The target is uracil-DNA glycosylase, or possibly one domain of it. Its site combines short helices and loops, with hydrophobic side chains set among charged ones.

Target sequence: MVCKWYELCPIKKFTDEGLLESRWVEEYCKKKDGYKRCERYRLEEKGVYHSDYMLPDGKIDENLKISAGRGI

The binder is an antibody Fv. All structures and binding effects described here are computed, not measured.

Starting design: VH: EVQLVESGGGVVQPGRSLRLSCAASGFTFSKKYMHWVRQAPGKGPEWVAVIRDNPRFSHSADSVKGRFTISRDNSFNTLYLQMNSLGPEDTAVYYCARLGPITVGDTVYAGLDFWGQGTLVTVSS VL: QSVLTQPPSVSGAPGQRVTISCTGSSSIDDDDDDFHWYQQLPGRAPKLLIFDVNKRPSGVPDRFSGSKSGTSASLAITGLQTEDEAYYYCQSWDNSLSGQVFGGGTKVTVL

Here is the predicted structure of the unmutated complex.
Amino acid sequence: MVCKWYELCPIKKFTDEGLLESRWVEEYCKKKDGYKRCERYRLEEKGVYHSDYMLPDGKIDENLKISAGRGI
Amino acid sequence: EVQLVESGGGVVQPGRSLRLSCAASGFTFSKKYMHWVRQAPGKGPEWVAVIRDNPRFSHSADSVKGRFTISRDNSFNTLYLQMNSLGPEDTAVYYCARLGPITVGDTVYAGLDFWGQGTLVTVSS
Amino acid sequence: QSVLTQPPSVSGAPGQRVTISCTGSSSIDDDDDDFHWYQQLPGRAPKLLIFDVNKRPSGVPDRFSGSKSGTSASLAITGLQTEDEAYYYCQSWDNSLSGQVFGGGTKVTVL
């Protein structure tokens, strides 16, 4: 099953924009039951704030934050 | 008290556009995911679109994708639906609804926990 | 949509128990507690009645209860009262549509 938050997820958006490698979507978001290993999914289901730049493994990608946040 | 008040509905000809608004009060609008849901006469509800608290992220039903755009202004506590290329199949009452992470302790609950009164859109020639 | 199928109507006398089925297709997400129920009184907006399969919001009487089996859900109303006459809609997530889906609704008639 694909993650139900996928279409709202920053990981999808940054991947579509070419700012993030596709392996995150492939391994977590679109792989059967991959979302169960995703820290973003775990926090989203609990309504706990998490950075839009946090990767599925729970680590914040500061280079992604700079690249995606330019012009703010 | 939580309130959601839709406006902007009316009678329009096929091919025309309308912009719906939803004024929110009584909760921290900027922290809630918001939805549009429509209900054609005599039918069940149909989900239309969702937007995150961060307005950069939104998702729409395939039936309206490319024609409808959900947006929000968190400084004015207002949700919007821009509806282009309207056809008779878009005739419905349009509701804005709040996705309820209802926090009880640290537990999050899902569901559309509050709905506005709706605004009627009629597409007729 | 036929993704969530509800009977068009059910009826019961005051004080009786009625149940409303919500039969989901194989595309309905069955891993999460993503079933919700809404009550819609005539001329009114839907109101959240049951969320996460079996939980009641504040103000909903305990005579309303929900359950789930696989991709299907059920709403039970015990001690049926005249004010329960309304339309009831189930809602869940559909993986193939990548979106929320509602059932077509069930009219509860109190005899």

Binder residues are marked HC (heavy chain) or LC (light chain) and numbered sequentially along each chain; unmarked residues are the target's. Initially, the heavy chain meets W5, the stretch from E7 to K13, E44 and D52, while the light chain meets M1, K4, Y35 and Y41. Each mutant is built on and compared with the baseline, the best design so far.

What does HC N54R do in CDR-H2?

Result: Predicted binding is essentially unchanged, and the baseline stays. The asparagine hydrogen-bonds to D52. Arginine forms a salt bridge there and adds a hydrogen bond to Y49, but HC Y33 and HC F57 lose their packing on L8. The gains and losses may cancel.

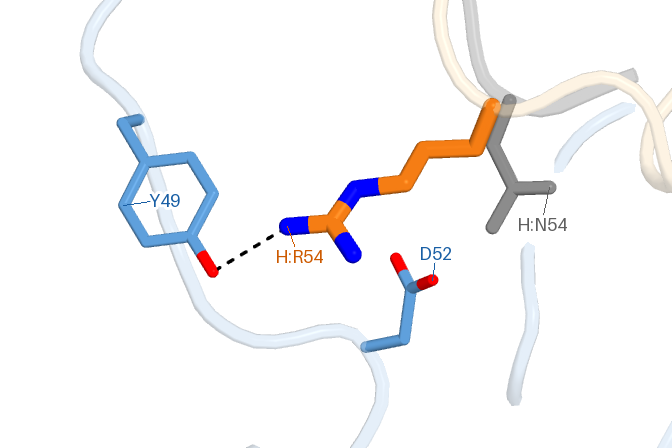
HC N54R beside Y49 and D52, with the old side chain gray, the new one orange and target residues blue. Throughout, dashed lines are the polar contacts of just the one model drawn; the description keeps to bonds found in a majority of the models.

How does HC F57T, in the same loop, fare?

Result: It is predicted to weaken binding greatly and is dropped. Phenylalanine lies against L8, C9, P10 and K13, whereas with threonine no reliable bound structure emerges. A small polar side chain probably cannot cover this largely nonpolar patch.

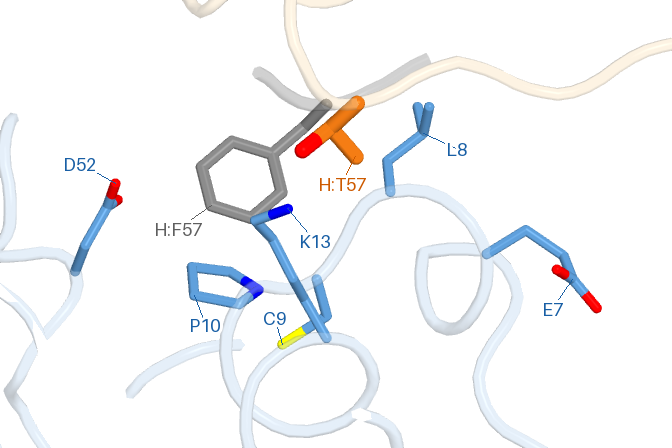
HC F57T with L8, C9, P10, K13 and neighboring target residues.

What happens with HC L99F in CDR-H3?

Result: This mutant strongly outperforms in silico and becomes the baseline. Leucine only grazes W5, while phenylalanine packs against it, plausibly because a broad ring suits the flat tryptophan. Other contacts rearrange too: HC R52 gains P10 and a salt bridge to E44, HC F57 trades L8 and C9 for F14, and HC V108 eases off K46.

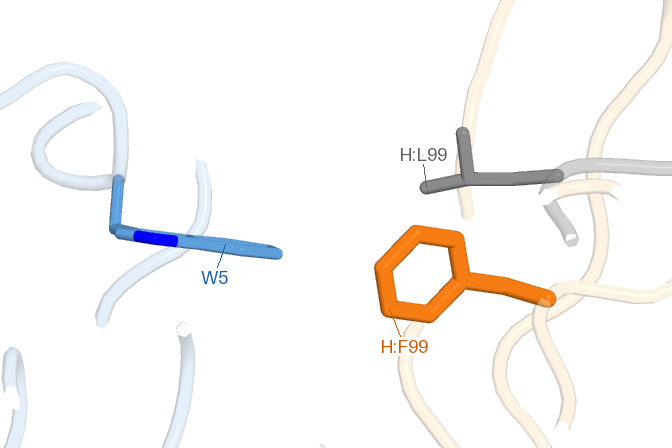
HC L99F next to W5.

What is the effect of HC G111A, also in CDR-H3?

Result: The edit is expected to hurt and is not kept. Neither residue touches the target consistently, so contacts do not explain this. The loop may need glycine's backbone freedom or lack room for a methyl group.

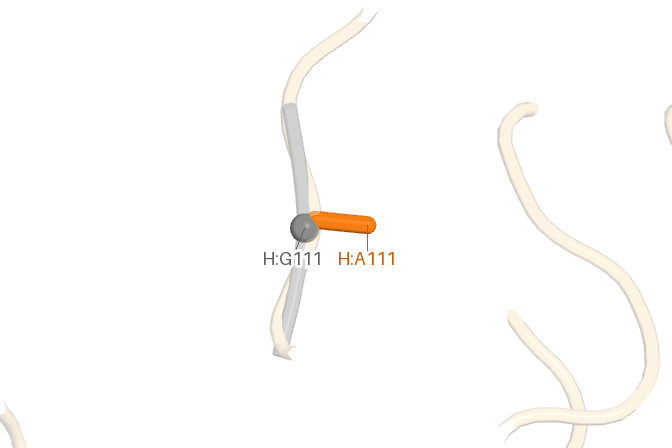
HC G111A, with no target residue close enough to be drawn.

How does HC R56K in CDR-H2 compare?

Result: It underperforms in silico, so arginine stays. Arginine packs on K13 and forms a salt bridge with E17; lysine does neither and rests on I72 instead. It may retain the cost of a positive charge near K13 without the compensating contacts.

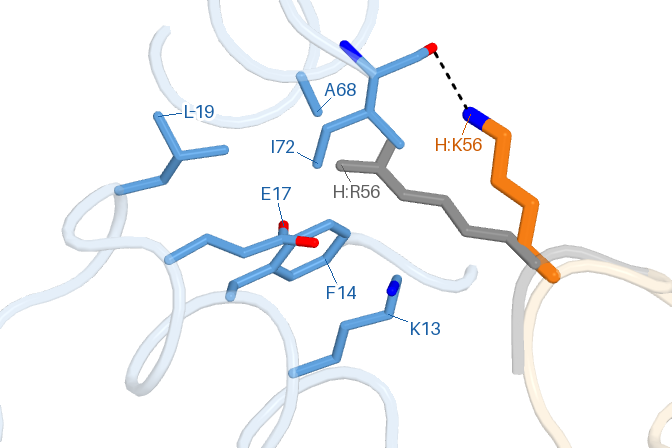
HC R56K among target residues including K13, E17 and I72.

What follows from LC D32K in CDR-L1?

Result: A large loss of binding is predicted, and the mutant is rejected. Aspartate hydrogen-bonds to Y41 but sits near the like-charged E45. Lysine keeps a bond to Y41, removes that repulsion and packs on Y35, so the contacts do not account for the loss. A positive charge may be unwelcome near a surface that also carries K4, K32 and K36.

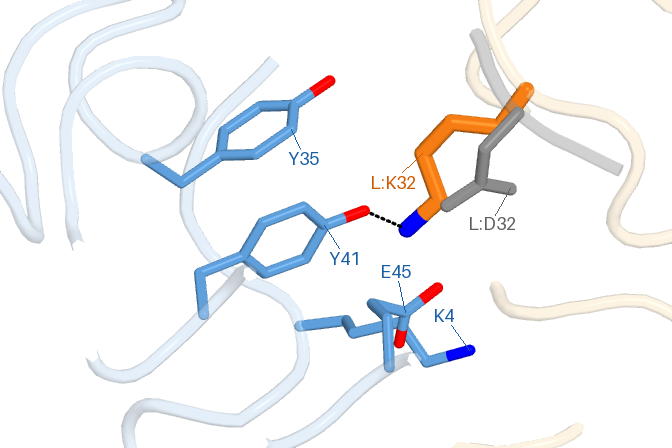
LC D32K with K4, Y35, Y41 and E45.

What does HC V108I + LC S98R do, with edits in CDR-H3 and CDR-L3?

Result: The pair is predicted to strengthen binding, and both edits enter the baseline. HC 108 merely brushes K46 as either valine or isoleucine. At LC 98, serine makes no lasting contact, while arginine hydrogen-bonds to the V2 and C3 backbone, packs on V2 and E7, and forms a salt bridge with E7. These contacts are suggestive, but the effects of the edits cannot be separated.

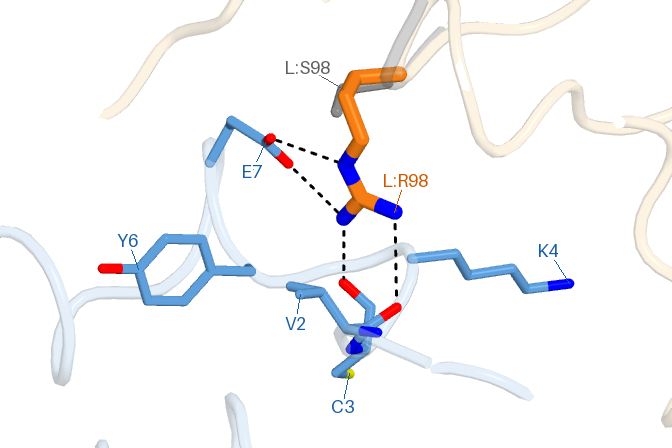
LC S98R with target residues including V2, C3 and E7.

What if HC F99L returns leucine to CDR-H3?

Result: The mutant underperforms by a wide margin in silico, and phenylalanine stays. Both residues pack on W5 this time, but HC R52 loses P10 and E44, and HC F57 moves from F14 back to L8 and C9. Touching W5 seems insufficient; the ring may fill the space better or seat the heavy chain differently.

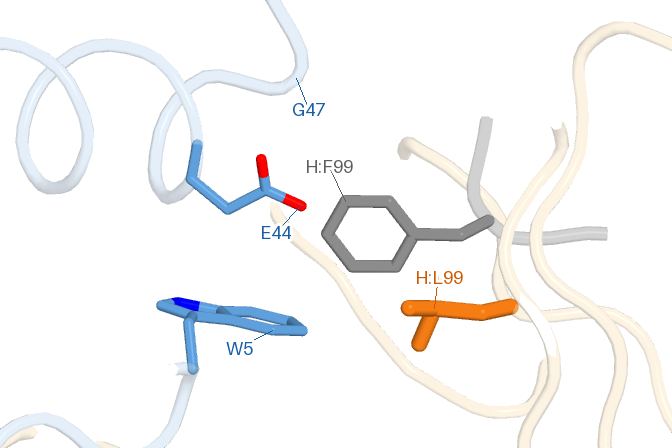
HC F99L with W5, E44 and G47.

How does HC D53T in CDR-H2 perform?

Result: It is expected neither to help nor to hurt, and is not adopted. Threonine removes a negative charge near D52 and packs on Y49. That looks favorable, but the original repulsion may be mild, as is common where water screens charges.

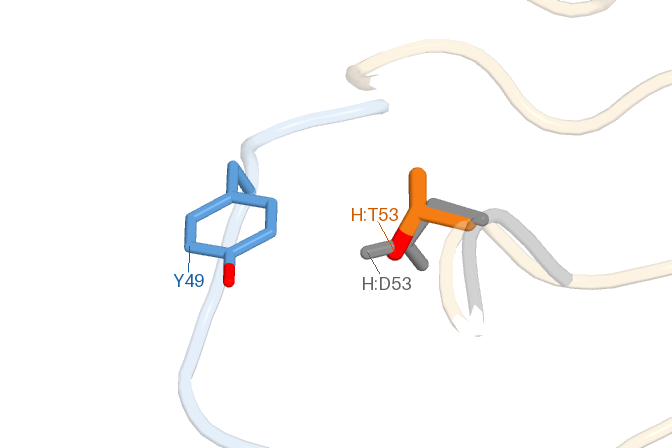
HC D53T beside Y49.

What comes of HC F57E in CDR-H2?

Result: Binding is predicted to weaken, so the baseline holds. Phenylalanine here packs on P10, K13, F14 and D52. Glutamate exchanges all that for a salt bridge with K13, and HC R52 loses P10 and E44. Together with the threonine mutant, this suggests that broad nonpolar coverage matters more here than a polar group or charge pair.

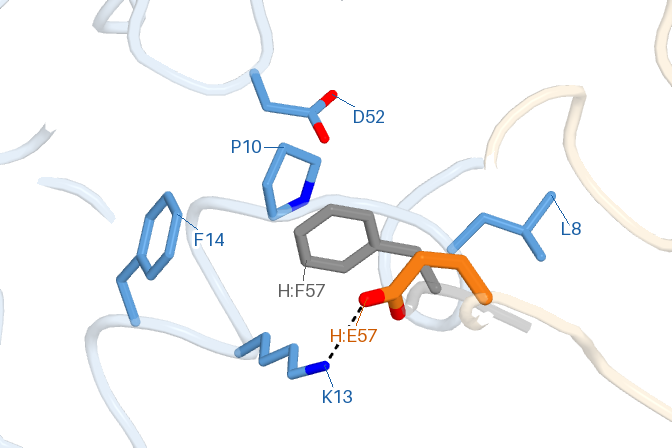
HC F57E with target residues including P10, K13, F14 and D52.

What does HC H59N change in CDR-H2?

Result: The mutant is level with the baseline in silico and is set aside. Histidine and asparagine both pack on E7, so the ring appears dispensable. HC R56 also moves away from K13, shedding both packing and repulsion.

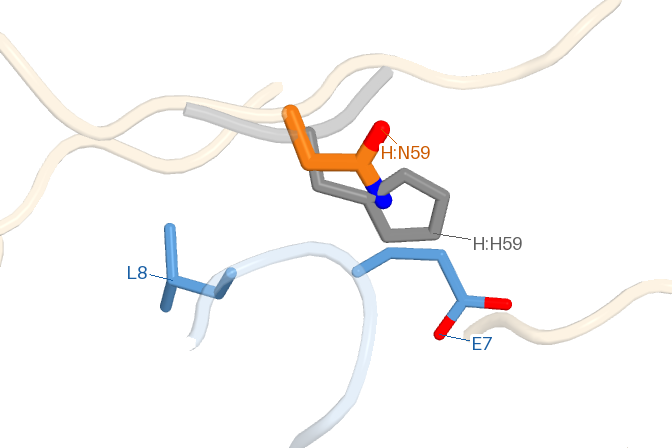
HC H59N with E7 and L8.

How does HC N54S, in the same loop, turn out?

Result: No real change in binding is predicted, and asparagine stays. Serine preserves the hydrogen bond to D52, which every residue tried here engages through a donor group. HC R56 loses K13 and E17 without evident cost, hinting that those contacts add little on balance.

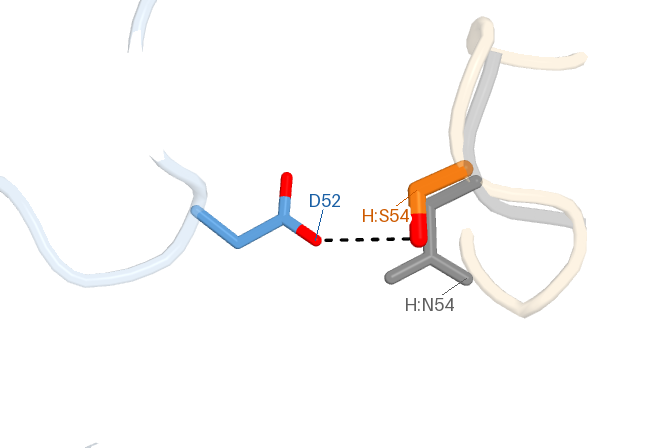
HC N54S next to D52.

What is the outcome of HC R56E in CDR-H2?

Result: The edit is expected to help and joins the baseline. Arginine pairs with E17 but lies against the like-charged K13; glutamate instead forms a salt bridge with R70. Since lysine fares worse than arginine, a negative charge seems the better match for these basic neighbors. HC F57 also regains L8 and C9, and HC R52 trades P10 and E44 for a hydrogen bond to the L8 backbone, so its E44 salt bridge appears nonessential.

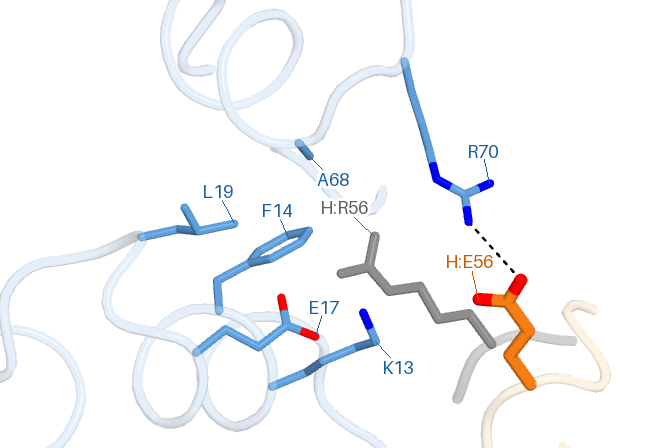
HC R56E among target residues including K13, E17 and R70.

What happens with HC F99E + LC R98S, in CDR-H3 and CDR-L3?

Result: The combination is predicted to weaken binding sharply and is discarded. Glutamate hardly reaches W5, where phenylalanine packs, and serine gives up arginine's hold on V2, C3 and E7. The binder shifts on the target, losing contacts with L8, Y35 and K46. Either edit could contribute, and their shares are unknown.

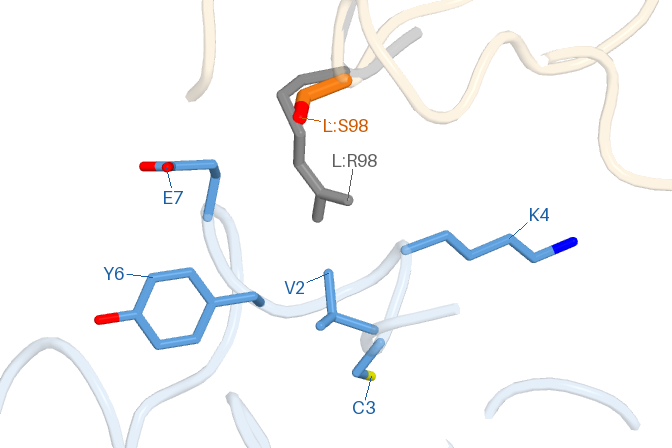
LC R98S with target residues including V2, C3 and E7.

How does LC D34G in CDR-L1 fare?

Result: Computed binding stays about the same, and the baseline is retained. Aspartate packs on K4 and forms a salt bridge with it, while glycine makes no stable contact. The loop rearranges: LC D32 loses its bond to Y41, but LC D31 gains a salt bridge with K36 and replaces LC D29 at Y35. Neighboring aspartates may compensate for the missing one.

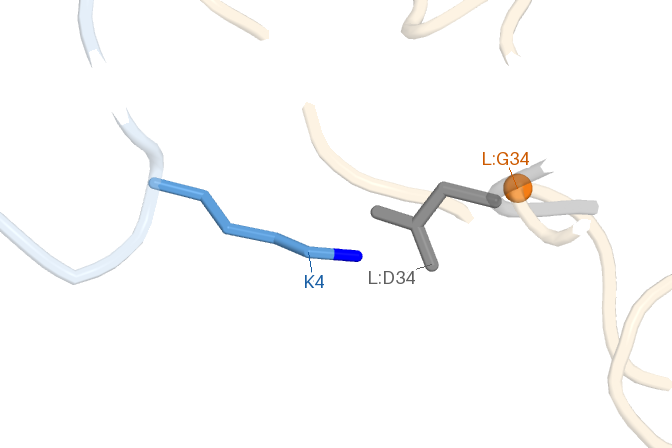
LC D34G beside K4.

What does HC S58A + LC S27G do, with edits in CDR-H2 and CDR-L1?

Result: The pair makes no appreciable difference in silico and is not carried forward. Before and after, HC 58 only skims E7 and L8, and LC 27 only skims M1. LC D29 gains a salt bridge with K32, while LC D32 loses Y41 and LC D34 loses its packing on K4. These small residues seem peripheral.

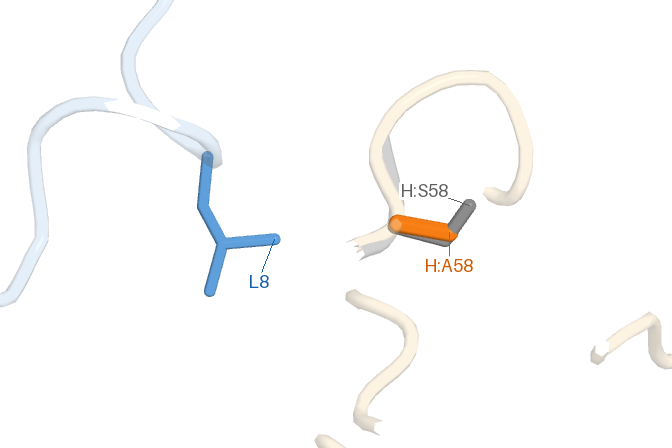
HC S58A near L8.

The best design overall carries HC R56E + HC L99F + HC V108I + LC S98R. It far outperforms the starting design in silico, and its interface is predicted with confidence.

Final design: VH: EVQLVESGGGVVQPGRSLRLSCAASGFTFSKKYMHWVRQAPGKGPEWVAVIRDNPEFSHSADSVKGRFTISRDNSFNTLYLQMNSLGPEDTAVYYCARFGPITVGDTIYAGLDFWGQGTLVTVSS VL: QSVLTQPPSVSGAPGQRVTISCTGSSSIDDDDDDFHWYQQLPGRAPKLLIFDVNKRPSGVPDRFSGSKSGTSASLAITGLQTEDEAYYYCQSWDNSLRGQVFGGGTKVTVL

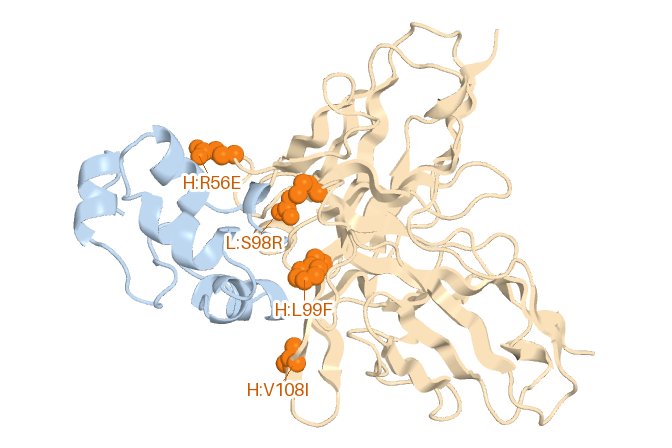
The final complex, with the target pale blue, the binder pale orange and side chains that differ from the start as orange spheres.

For this target, the predictions favor aromatic packing above all: phenylalanine at HC 99 against W5, and at HC 57 over L8, C9, P10 and K13. They favor glutamate at HC 56, near K13 and R70, and aspartate over lysine at LC 32. Arginine at LC 98, reaching E7 and the V2 and C3 backbone, belongs to the favored design, though its benefit is seen only together with isoleucine at HC 108. HC Y33 on W5 and E44, HC R52 on L8 and D52, and LC W93 on K4 also support the modelled interface, but no edit tests them.

The hydrogen-bond donors tried at HC 54 are interchangeable in silico, and HC 53, HC 59 and LC 34 each tolerate the edit tried. The predictions argue against leucine at HC 99, threonine or glutamate at HC 57, lysine at HC 56 or LC 32, and alanine in place of HC G111. A new salt bridge is not by itself a sign of better predicted binding, especially when it costs aromatic packing.